# Substitutions in an antibody Fv directed at a Clp protease N-terminal domain

The binder covers a largely helical surface of a Clp protease N-terminal domain-containing protein from Gammaproteobacteria. The patch is rich in acidic residues, set around an exposed methionine and tryptophan, with an arginine nearby. All structures and outcomes described here are computed, and experiments might show otherwise.

Target sequence: MLRRLNPYCARAMEGAASLCQTRAHAEILPEHWLLKLLEQGEGDLTVLARRYEWDMDAIWQDLLNFLEKLPRSVRSRPQLSDSTQTLMQDAWLRASLAGEEQIRSIHLLMALVDRQSLVRCDGLWPLLTLGVS

Starting Fv: VH: DVQLQESGPSLVKPSQTLSLTCSVTGDSVSSGGWSWIRKFPGNRLEYMGYVRLGDITFYNPSLKSRISITRDTSKNQYYLDLNSVTTEDTATYYCANLKGHYWGQGTLVTVSA VL: DIVLTQSPATLSVTPGNSVSLSCRASQSVLFFLHWYQQKSHESPRLLIKYADTLESGIPSRFRGRGRGTRFRLSINSVETEDFGMYFCQQRAFLPRTFGGGTKLEIK

Folding the sequences together gives this model.
């Protein structure tokens, strides 16, 4: 499944793993991945954020605040959380049904919008959808 | 059209509480986010804090023991309270929306005995 | 707190010429940097969002670029209405911080 990621999503996942290791977080959550996707400043997610005028500051700050509150309990290699694995599976299904061979950040976003329970950061959802209304 | 307007005293004595009001028209203070910024003599700007949707607040650590930002949706206003002021709190105070699109005109507050 | 260092402190220019203003951050703020203009006796006016995105209603002679720790604001063919103070603001880390400003004045 990881080999299905486009270069942009793959770099963000590597960054998420590195962040987890540095912060001694046990699992790579969708919030780690999303933070690193936004950090790169390019790709579908960032283009959509700018086009639909999302409050990128609030998204960024909410993700940072959430991740800083996670327990620092393990210094071994972090594992993908169940939520991150499900997100990747849902995004792959979307890419496959669209006839694409790689997962793009738009597939991740749509999978997140359709299954919001994958994300524990409470304030995120009003911020991700407000630009469309 | 969104407009913000600061109101409050122009002169405050040391040790008192500085209280300012921002009146908002053209948008609701119950949505989005609303901030206070001040500009000291010499053109130095300081971000004081904000309140936003969900009653989420942030206060600059340099001020967090003295600052409170609240809102009243029935009046469509939000407020700054800064306790125990000193002459170093003399500045022009601005209200602004969180994204920075709209600013009030600013109000000069002088702290002196 | 993130320190933003703006240079030069004062920039004198003849209308019609182009200028470039610098903002340097003490650590990476990614692209979370805004530019504001403030004329005498006026409130700050948002010019550029997120390093390079022009705010609605701002003339296209303004252009922002940069990422990380180094940012620039360019004004192509300065007009008389452009004279005043320019501030950068980082929004990546709380508290949000402003640079010390660049005064753009007539030569």
């Amino acid at each position: 499944m990881l080999r299905r990621l486009n270069p942009y999503c793959a770099r963000a996942m590597e960054g998420a793993a590195s962040l987890c290791q540095t912060r001694a977080h046990a699992e790579i959550l969708p919030e780690h991945w999303l933070l690193k996707l936004l950090e790169q400043g390019e790709g579908d997610l960032t283009v959509l954020a700018r086009r639909y005028e999302w409050d990128m500051d609030a998204i960024w700050q909410d993700l940072l605040n959430f991740l800083e509150k996670l327990p620092r309990s393990v210094r071994s290699r972090p594992q993908l959380s169940d939520s991150t694995q499900t997100l990747m599976q849902d995004a792959w299904l979307r890419a496959s049904l669209a006839g694409e061979e790689q997962i793009r950040s738009i597939h991740l976003l749509m999978a997140l919008v359709d299954r919001q329970s994958l994300v524990r950061c409470d304030g995120l959802w009003p911020l991700l959808t407000l630009g469309v209304s | 059209d969104v407009q913000l307007q600061e109101s409050g005293p122009s002169l405050v004595k040391p040790s008192q509480t500085l209280s300012l009001t921002c009146s908002v028209t053209g948008d609701s203070v119950s949505s989005g986010g609303w901030s206070w910024i001040r500009k000291f003599p010499g053109n130095r700007l300081e971000y004081m804090g904000y309140v936003r949707l969900g009653d989420i607040t942030f206060y600059n650590p340099s001020l967090k023991s003295r600052i409170s930002i609240t809102r009243d949706t029935s009046k469509n206003q939000y407020y700054l309270d800064l306790n125990s002021v000193t002459t170093e709190d003399t500045a022009t105070y601005y209200c602004a929306n969180l994204k920075g699109h709209y600013w009030g005109q600013g109000t000069l507050v002088t702290v002196s005995a | 707190d993130i320190v933003l260092t703006q240079s030069p402190a004062t920039l004198s220019v003849t209308p019609g010429n182009s200028v470039s203003l610098s903002c340097r951050a003490s650590q990476s703020v990614l692209f979370f940097l805004h530019w504001y203009q403030q004329k005498s006796h006026e409130s700050p006016r948002l010019l550029i969002k997120y390093a390079d995105t022009l705010e609605s209603g701002i003339p296209s002679r303004f252009r922002g670029r940069g990422r990380g720790t180094r940012f620039r604001l360019s004004i192509n063919s300065v007009e008389t209405e452009d004279f005043g103070m320019y501030f950068c603001q980082q929004r990546a880390f709380l508290p949000r911080t402003f640079g010390g400003g660049t005064k753009l004045e007539i030569k």

Binder residues carry the prefix HC (heavy chain) or LC (light chain), and unprefixed residues belong to the target. Numbering is sequential along each chain.

In the starting model, CDR-L1 lies against Met56 and Trp60, while LC Arg91 and LC Arg96 of CDR-L3 form salt bridges with Asp57. CDR-L2 reaches Arg50, and the heavy chain meets Asp55 and Asp62. Each variant is made from the running best, initially this design, and compared with it.

## 1. LC Phe93His

The predicted effect of LC Phe93His on affinity is negligible. This CDR-L3 residue only grazes Gln61 as either phenylalanine or histidine, so a smaller, more polar ring apparently has little to gain or lose. The starting design remains the running best.

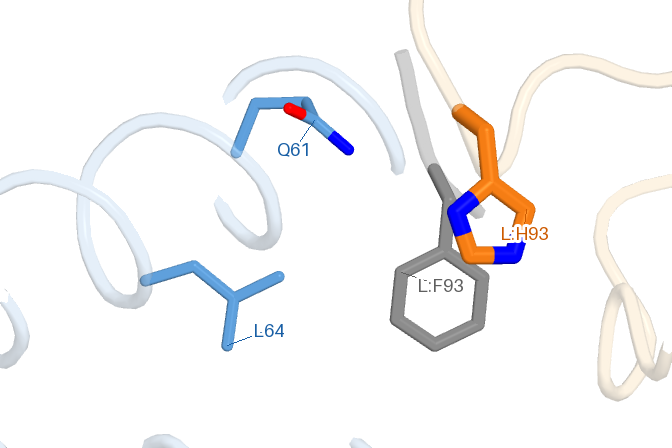
LC Phe93His beside target Gln61 and Leu64, with the old side chain in gray, the new one in orange and target residues in blue. Only one of the repeated predictions is pictured each time, with dashes for its possible hydrogen bonds; some don't hold up in repeat predictions, and the text doesn't count them.

## 2. LC Asp52Tyr

Against the running best, the LC Asp52Tyr variant wins on predicted affinity. The CDR-L2 aspartate forms a salt bridge with Arg50, whereas the tyrosine hydrogen-bonds to that arginine and rests against it. Nearby, LC Tyr50 gains a hydrogen bond to Asp57 and another, through its own backbone, to Arg50. Exposed salt bridges often contribute little because water competes for both charges, so the added packing and hydrogen bonding plausibly outweigh the loss. The substitution is carried forward.

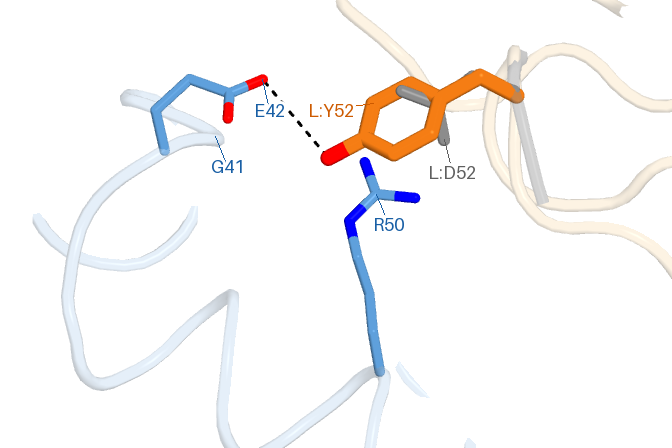
LC Asp52Tyr with target Gly41, Glu42 and Arg50.

## 3. LC Phe32Gly

LC Phe32Gly likely disfavors complex formation to a large degree. The CDR-L1 phenylalanine lies across Met56, Asp57 and Trp60, and with glycine the binder cannot be placed reliably on the target. Removing the ring presumably strips away central nonpolar contact and may also loosen the loop. The variant is discarded.

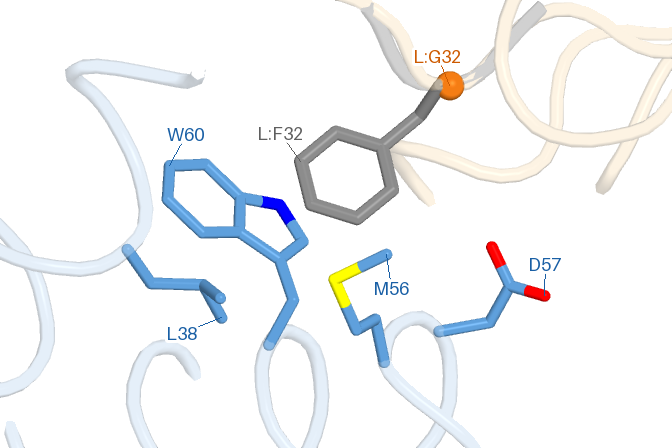
LC Phe32Gly, laid onto the earlier design's pose, with target Leu38, Met56, Asp57 and Trp60.

## 4. LC Phe31Leu and LC Arg91Ile

With LC Phe31Leu and LC Arg91Ile, binding is predicted to be far looser than in the running best. Beforehand, LC Phe31 in CDR-L1 contacts Gly41 and Met56, and LC Arg91 lies against Asp57 and pairs with its charge. The variant yields no dependable bound structure. Leucine offers less surface than the ring and isoleucine cannot form a salt bridge, but their shares of the loss cannot be separated. Neither is kept.

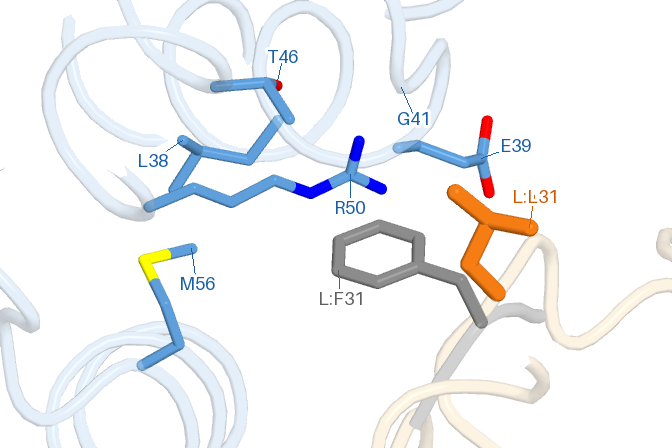
LC Phe31Leu with target Leu38, Glu39, Gly41, Thr46, Arg50 and Met56.

## 5. HC Arg52Tyr and HC Lys99Arg

The variant carrying HC Arg52Tyr and HC Lys99Arg is modelled as a weaker binder than the running best. In CDR-H2, the salt bridge from HC Arg52 to Asp62 gives way to a tyrosine contact with Leu124. In CDR-H3, HC Arg99 keeps the lysine's hydrogen bond to the Glu53 backbone but no longer rests on Asp55. Either loss could account for the result, and both substitutions are dropped.

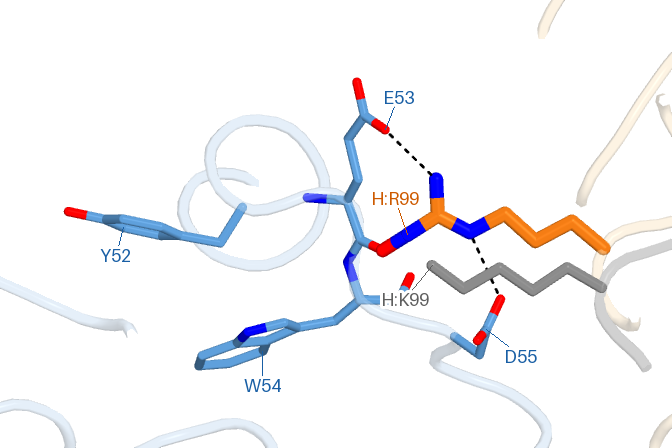
HC Lys99Arg with target Tyr52, Glu53, Trp54 and Asp55.

## 6. LC His34Tyr

The LC His34Tyr variant's engagement with the target is expected to fade. Either side chain at this CDR-L1 position makes only marginal contact with Asp57, but in the variant LC Tyr50 loses its packing against that aspartate and a hydrogen bond to it. The larger ring may therefore act indirectly, by disturbing a neighbor. LC His34 is retained.

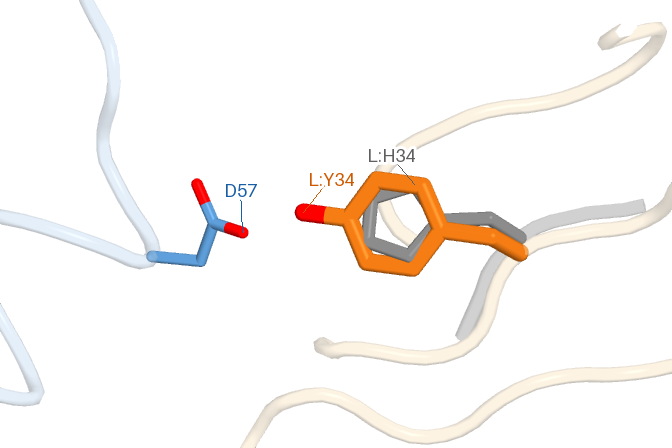
LC His34Tyr with target Asp57.

## 7. LC Ala92Phe

The computed effect of LC Ala92Phe on affinity is strongly detrimental. The backbone of this CDR-L3 alanine hydrogen-bonds to Trp60 and Gln61, and no trustworthy complex emerges once it is replaced. A main chain that approaches the target so closely may leave no room for a bulky ring. The alanine stays.

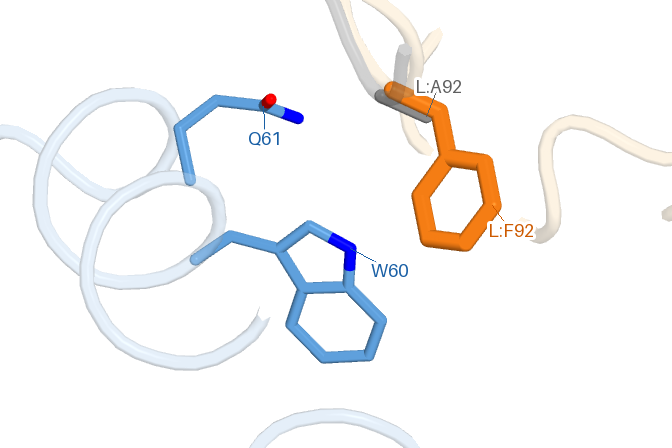
LC Ala92Phe with target Trp60 and Gln61.

## 8. LC Phe31Tyr and LC Leu94Pro

Against the running best, the variant combining LC Phe31Tyr and LC Leu94Pro wins on modelled affinity. LC Tyr31 preserves the ring's contacts with Gly41 and Met56, and additionally touches Leu38 and hydrogen-bonds to its backbone. In CDR-L3, LC Pro94 sits against Gln61 as the leucine does, although the backbone of LC Ala92 loses its hydrogen bond to that glutamine. The contacts point to the new hydroxyl as the source of the gain, but this variant alone cannot establish that. Both substitutions are carried forward.

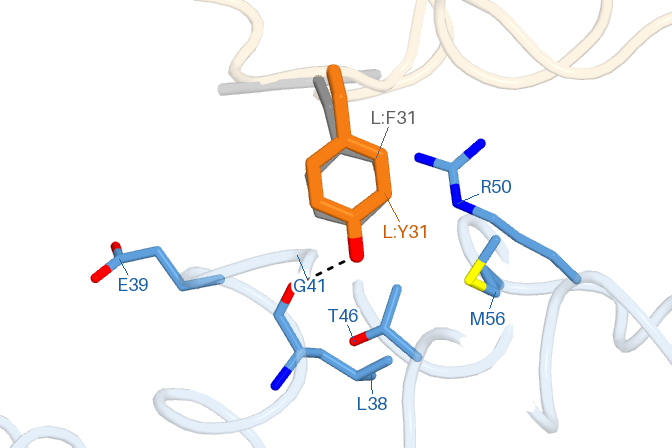
LC Phe31Tyr with target Leu38, Glu39, Gly41, Thr46, Arg50 and Met56.

## 9. HC Arg52His and LC Phe32Leu

Together, HC Arg52His and LC Phe32Leu are predicted to disfavor complex formation severely. The original residues supply the salt bridge to Asp62 and the ring over Met56, Asp57 and Trp60. The variant's placement is too uncertain for new contacts to be read. Histidine is shorter than arginine and mostly neutral, and leucine lacks a flat aromatic face, so both may contribute. The running best is unchanged.

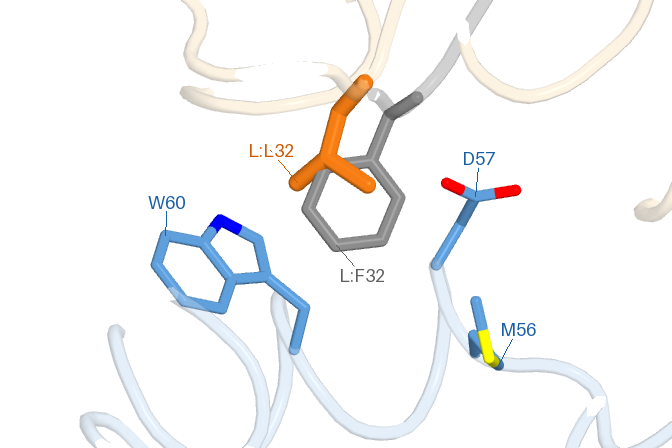
LC Phe32Leu with target Met56, Asp57 and Trp60.

## 10. LC Leu30Tyr and LC Tyr50Val

With LC Leu30Tyr and LC Tyr50Val, the complex is expected to be much looser than that of the running best. LC Tyr30 in CDR-L1 keeps the leucine's contacts with Glu39 and Trp60 and adds a hydrogen bond to Glu39. LC Val50, however, scarcely reaches Met56 and Asp57, whereas LC Tyr50 lies against both and hydrogen-bonds to their backbone, to the Asp57 side chain and to Arg50.

The changes spread further. LC Tyr31 leaves Met56, LC Thr53 loses its hydrogen bond to Arg50, HC Lys99 trades its bond to the Glu53 backbone for a salt bridge with Asp55, and LC Arg67 settles against Gln40. Loss of the network around LC Tyr50 is the likelier cause, though neither substitution is tested alone. Both are rejected.

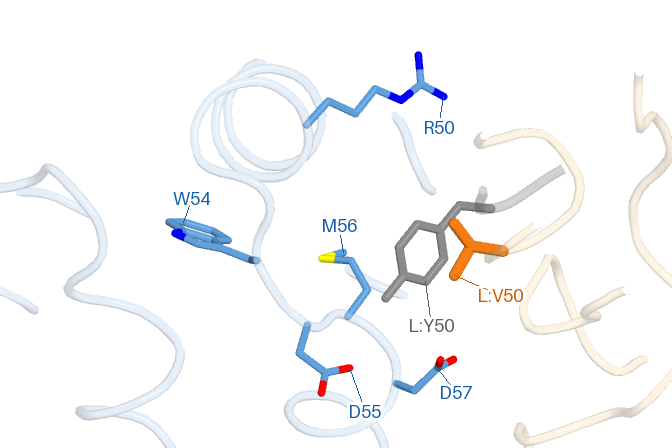
LC Tyr50Val with target Arg50, Trp54, Asp55, Met56 and Asp57.

## 11. LC Phe32Met

The LC Phe32Met variant is predicted to be a weaker binder than the running best. Methionine maintains contact with Trp60 but gives up Met56 and Asp57. A flexible hydrophobic chain thus seems to replace only part of what the broad ring provides, and the phenylalanine is kept.

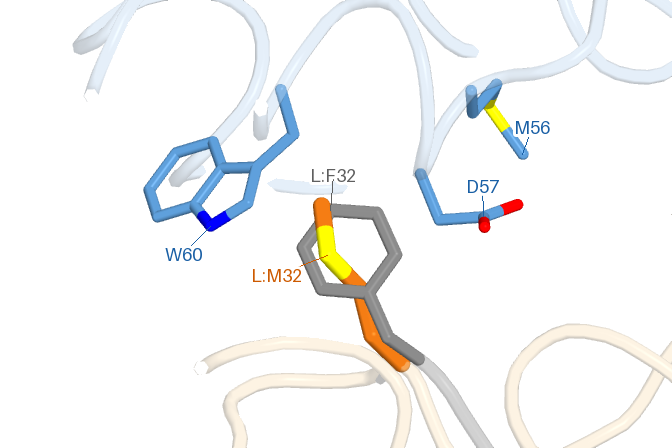
LC Phe32Met with target Met56, Asp57 and Trp60.

## 12. HC Leu98Arg

The HC Leu98Arg variant's engagement with the target is expected to intensify. The CDR-H3 leucine merely brushes Asp55, while the arginine forms salt bridges with Asp55 and Asp57 and lies against Ala58. Its length and positive charge appear to turn a nearly idle position into a partner for this acidic stretch. The variant becomes the running best.

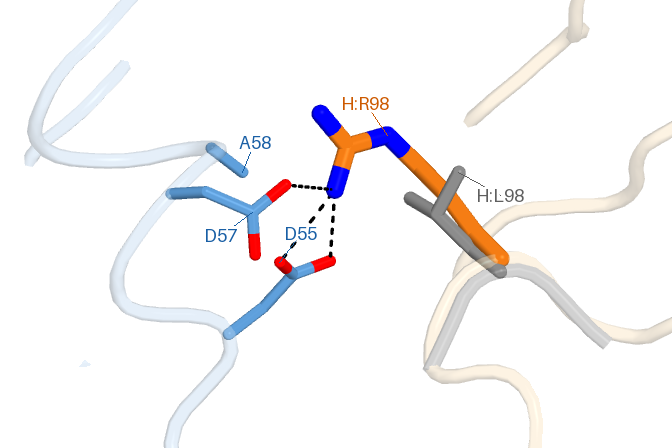
HC Leu98Arg with target Asp55, Asp57 and Ala58.

## 13. LC Pro94Leu

For LC Pro94Leu, no appreciable effect on affinity is expected. The restored leucine contacts Gln61 just as proline does, and neighboring LC Phe93 loses contact with Trp60 at no evident cost. This reversion suggests that LC Phe31Tyr supplies most of the gain in variant 8. The running best keeps its proline.

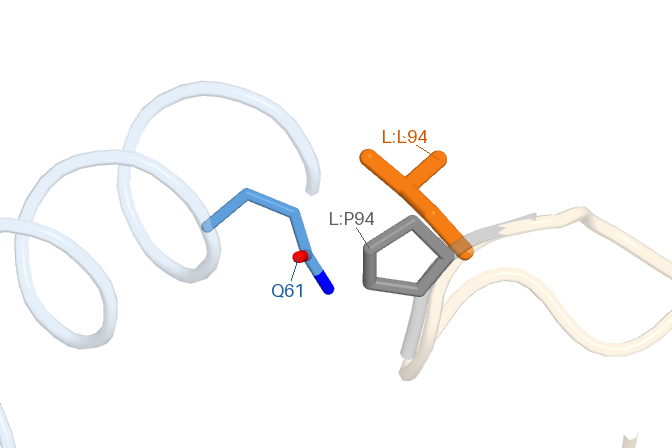
LC Pro94Leu with target Gln61.

## 14. LC Phe32Ile

Against the running best, the LC Phe32Ile variant loses heavily on predicted affinity. Isoleucine retains Met56 but not Asp57 or Trp60, and the binder shifts on the target. HC Arg98 comes away from Ala58, and HC Lys99 loses its hold on Glu53 and Asp55. New contacts, of HC Arg52 with Leu127, HC Phe58 with Gln61 and LC Tyr31 with Thr46, evidently do not compensate. Like methionine, this branched side chain seems unable to span the surface that the ring covers. It is not adopted.

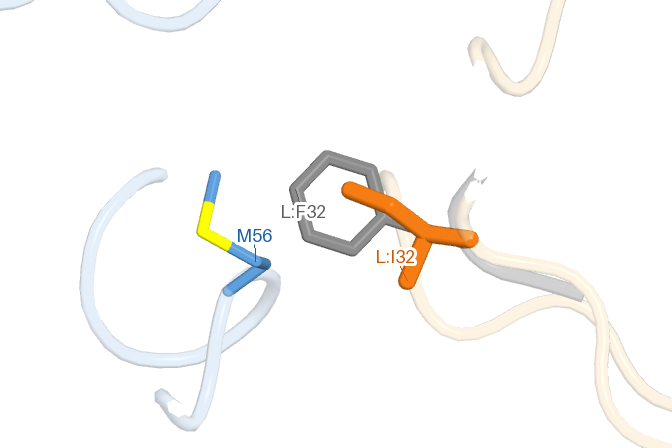
LC Phe32Ile, with the old binder laid onto the new pose, beside target Met56.

## The final design and what the target asks of a binder

The overall best is variant 12, which carries HC Leu98Arg, LC Phe31Tyr, LC Asp52Tyr and LC Leu94Pro. It is predicted to bind far better than the starting design, and its interface is modelled with confidence.

Final Fv: VH: DVQLQESGPSLVKPSQTLSLTCSVTGDSVSSGGWSWIRKFPGNRLEYMGYVRLGDITFYNPSLKSRISITRDTSKNQYYLDLNSVTTEDTATYYCANRKGHYWGQGTLVTVSA VL: DIVLTQSPATLSVTPGNSVSLSCRASQSVLYFLHWYQQKSHESPRLLIKYAYTLESGIPSRFRGRGRGTRFRLSINSVETEDFGMYFCQQRAFPPRTFGGGTKLEIK

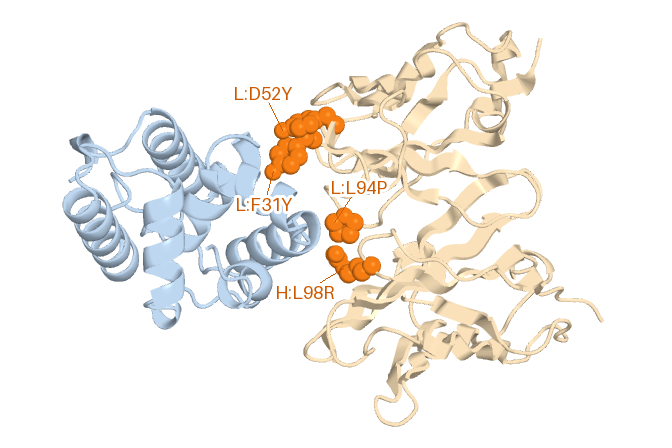
The whole final complex, with the target in pale blue, the binder in pale orange and side chains that differ from the start as orange spheres.

The predictions favor aromatic side chains around Met56 and Trp60. Phenylalanine at LC 32 spans both residues, and every variant that replaces it fares worse. Tyrosine suits positions where a ring can pack while also hydrogen-bonding: LC 31 at Leu38, LC 52 at Arg50 and, on evidence from a paired substitution, LC 50 at Met56 and Asp57.

For the acidic residues, the models favor long, positively charged partners. The clearest case is HC Arg98 at Asp55 and Asp57. LC Arg91 and LC Arg96 at Asp57, and HC Arg52 at Asp62, fit the same pattern, although none is varied alone.

LC 93 and LC 94 tolerate the substitutions tried. The predictions argue against large rings at LC 34 and LC 92, against small or non-aromatic residues at LC 32, and probably against shortening LC Tyr50 or removing the arginines that face Asp57 and Asp62.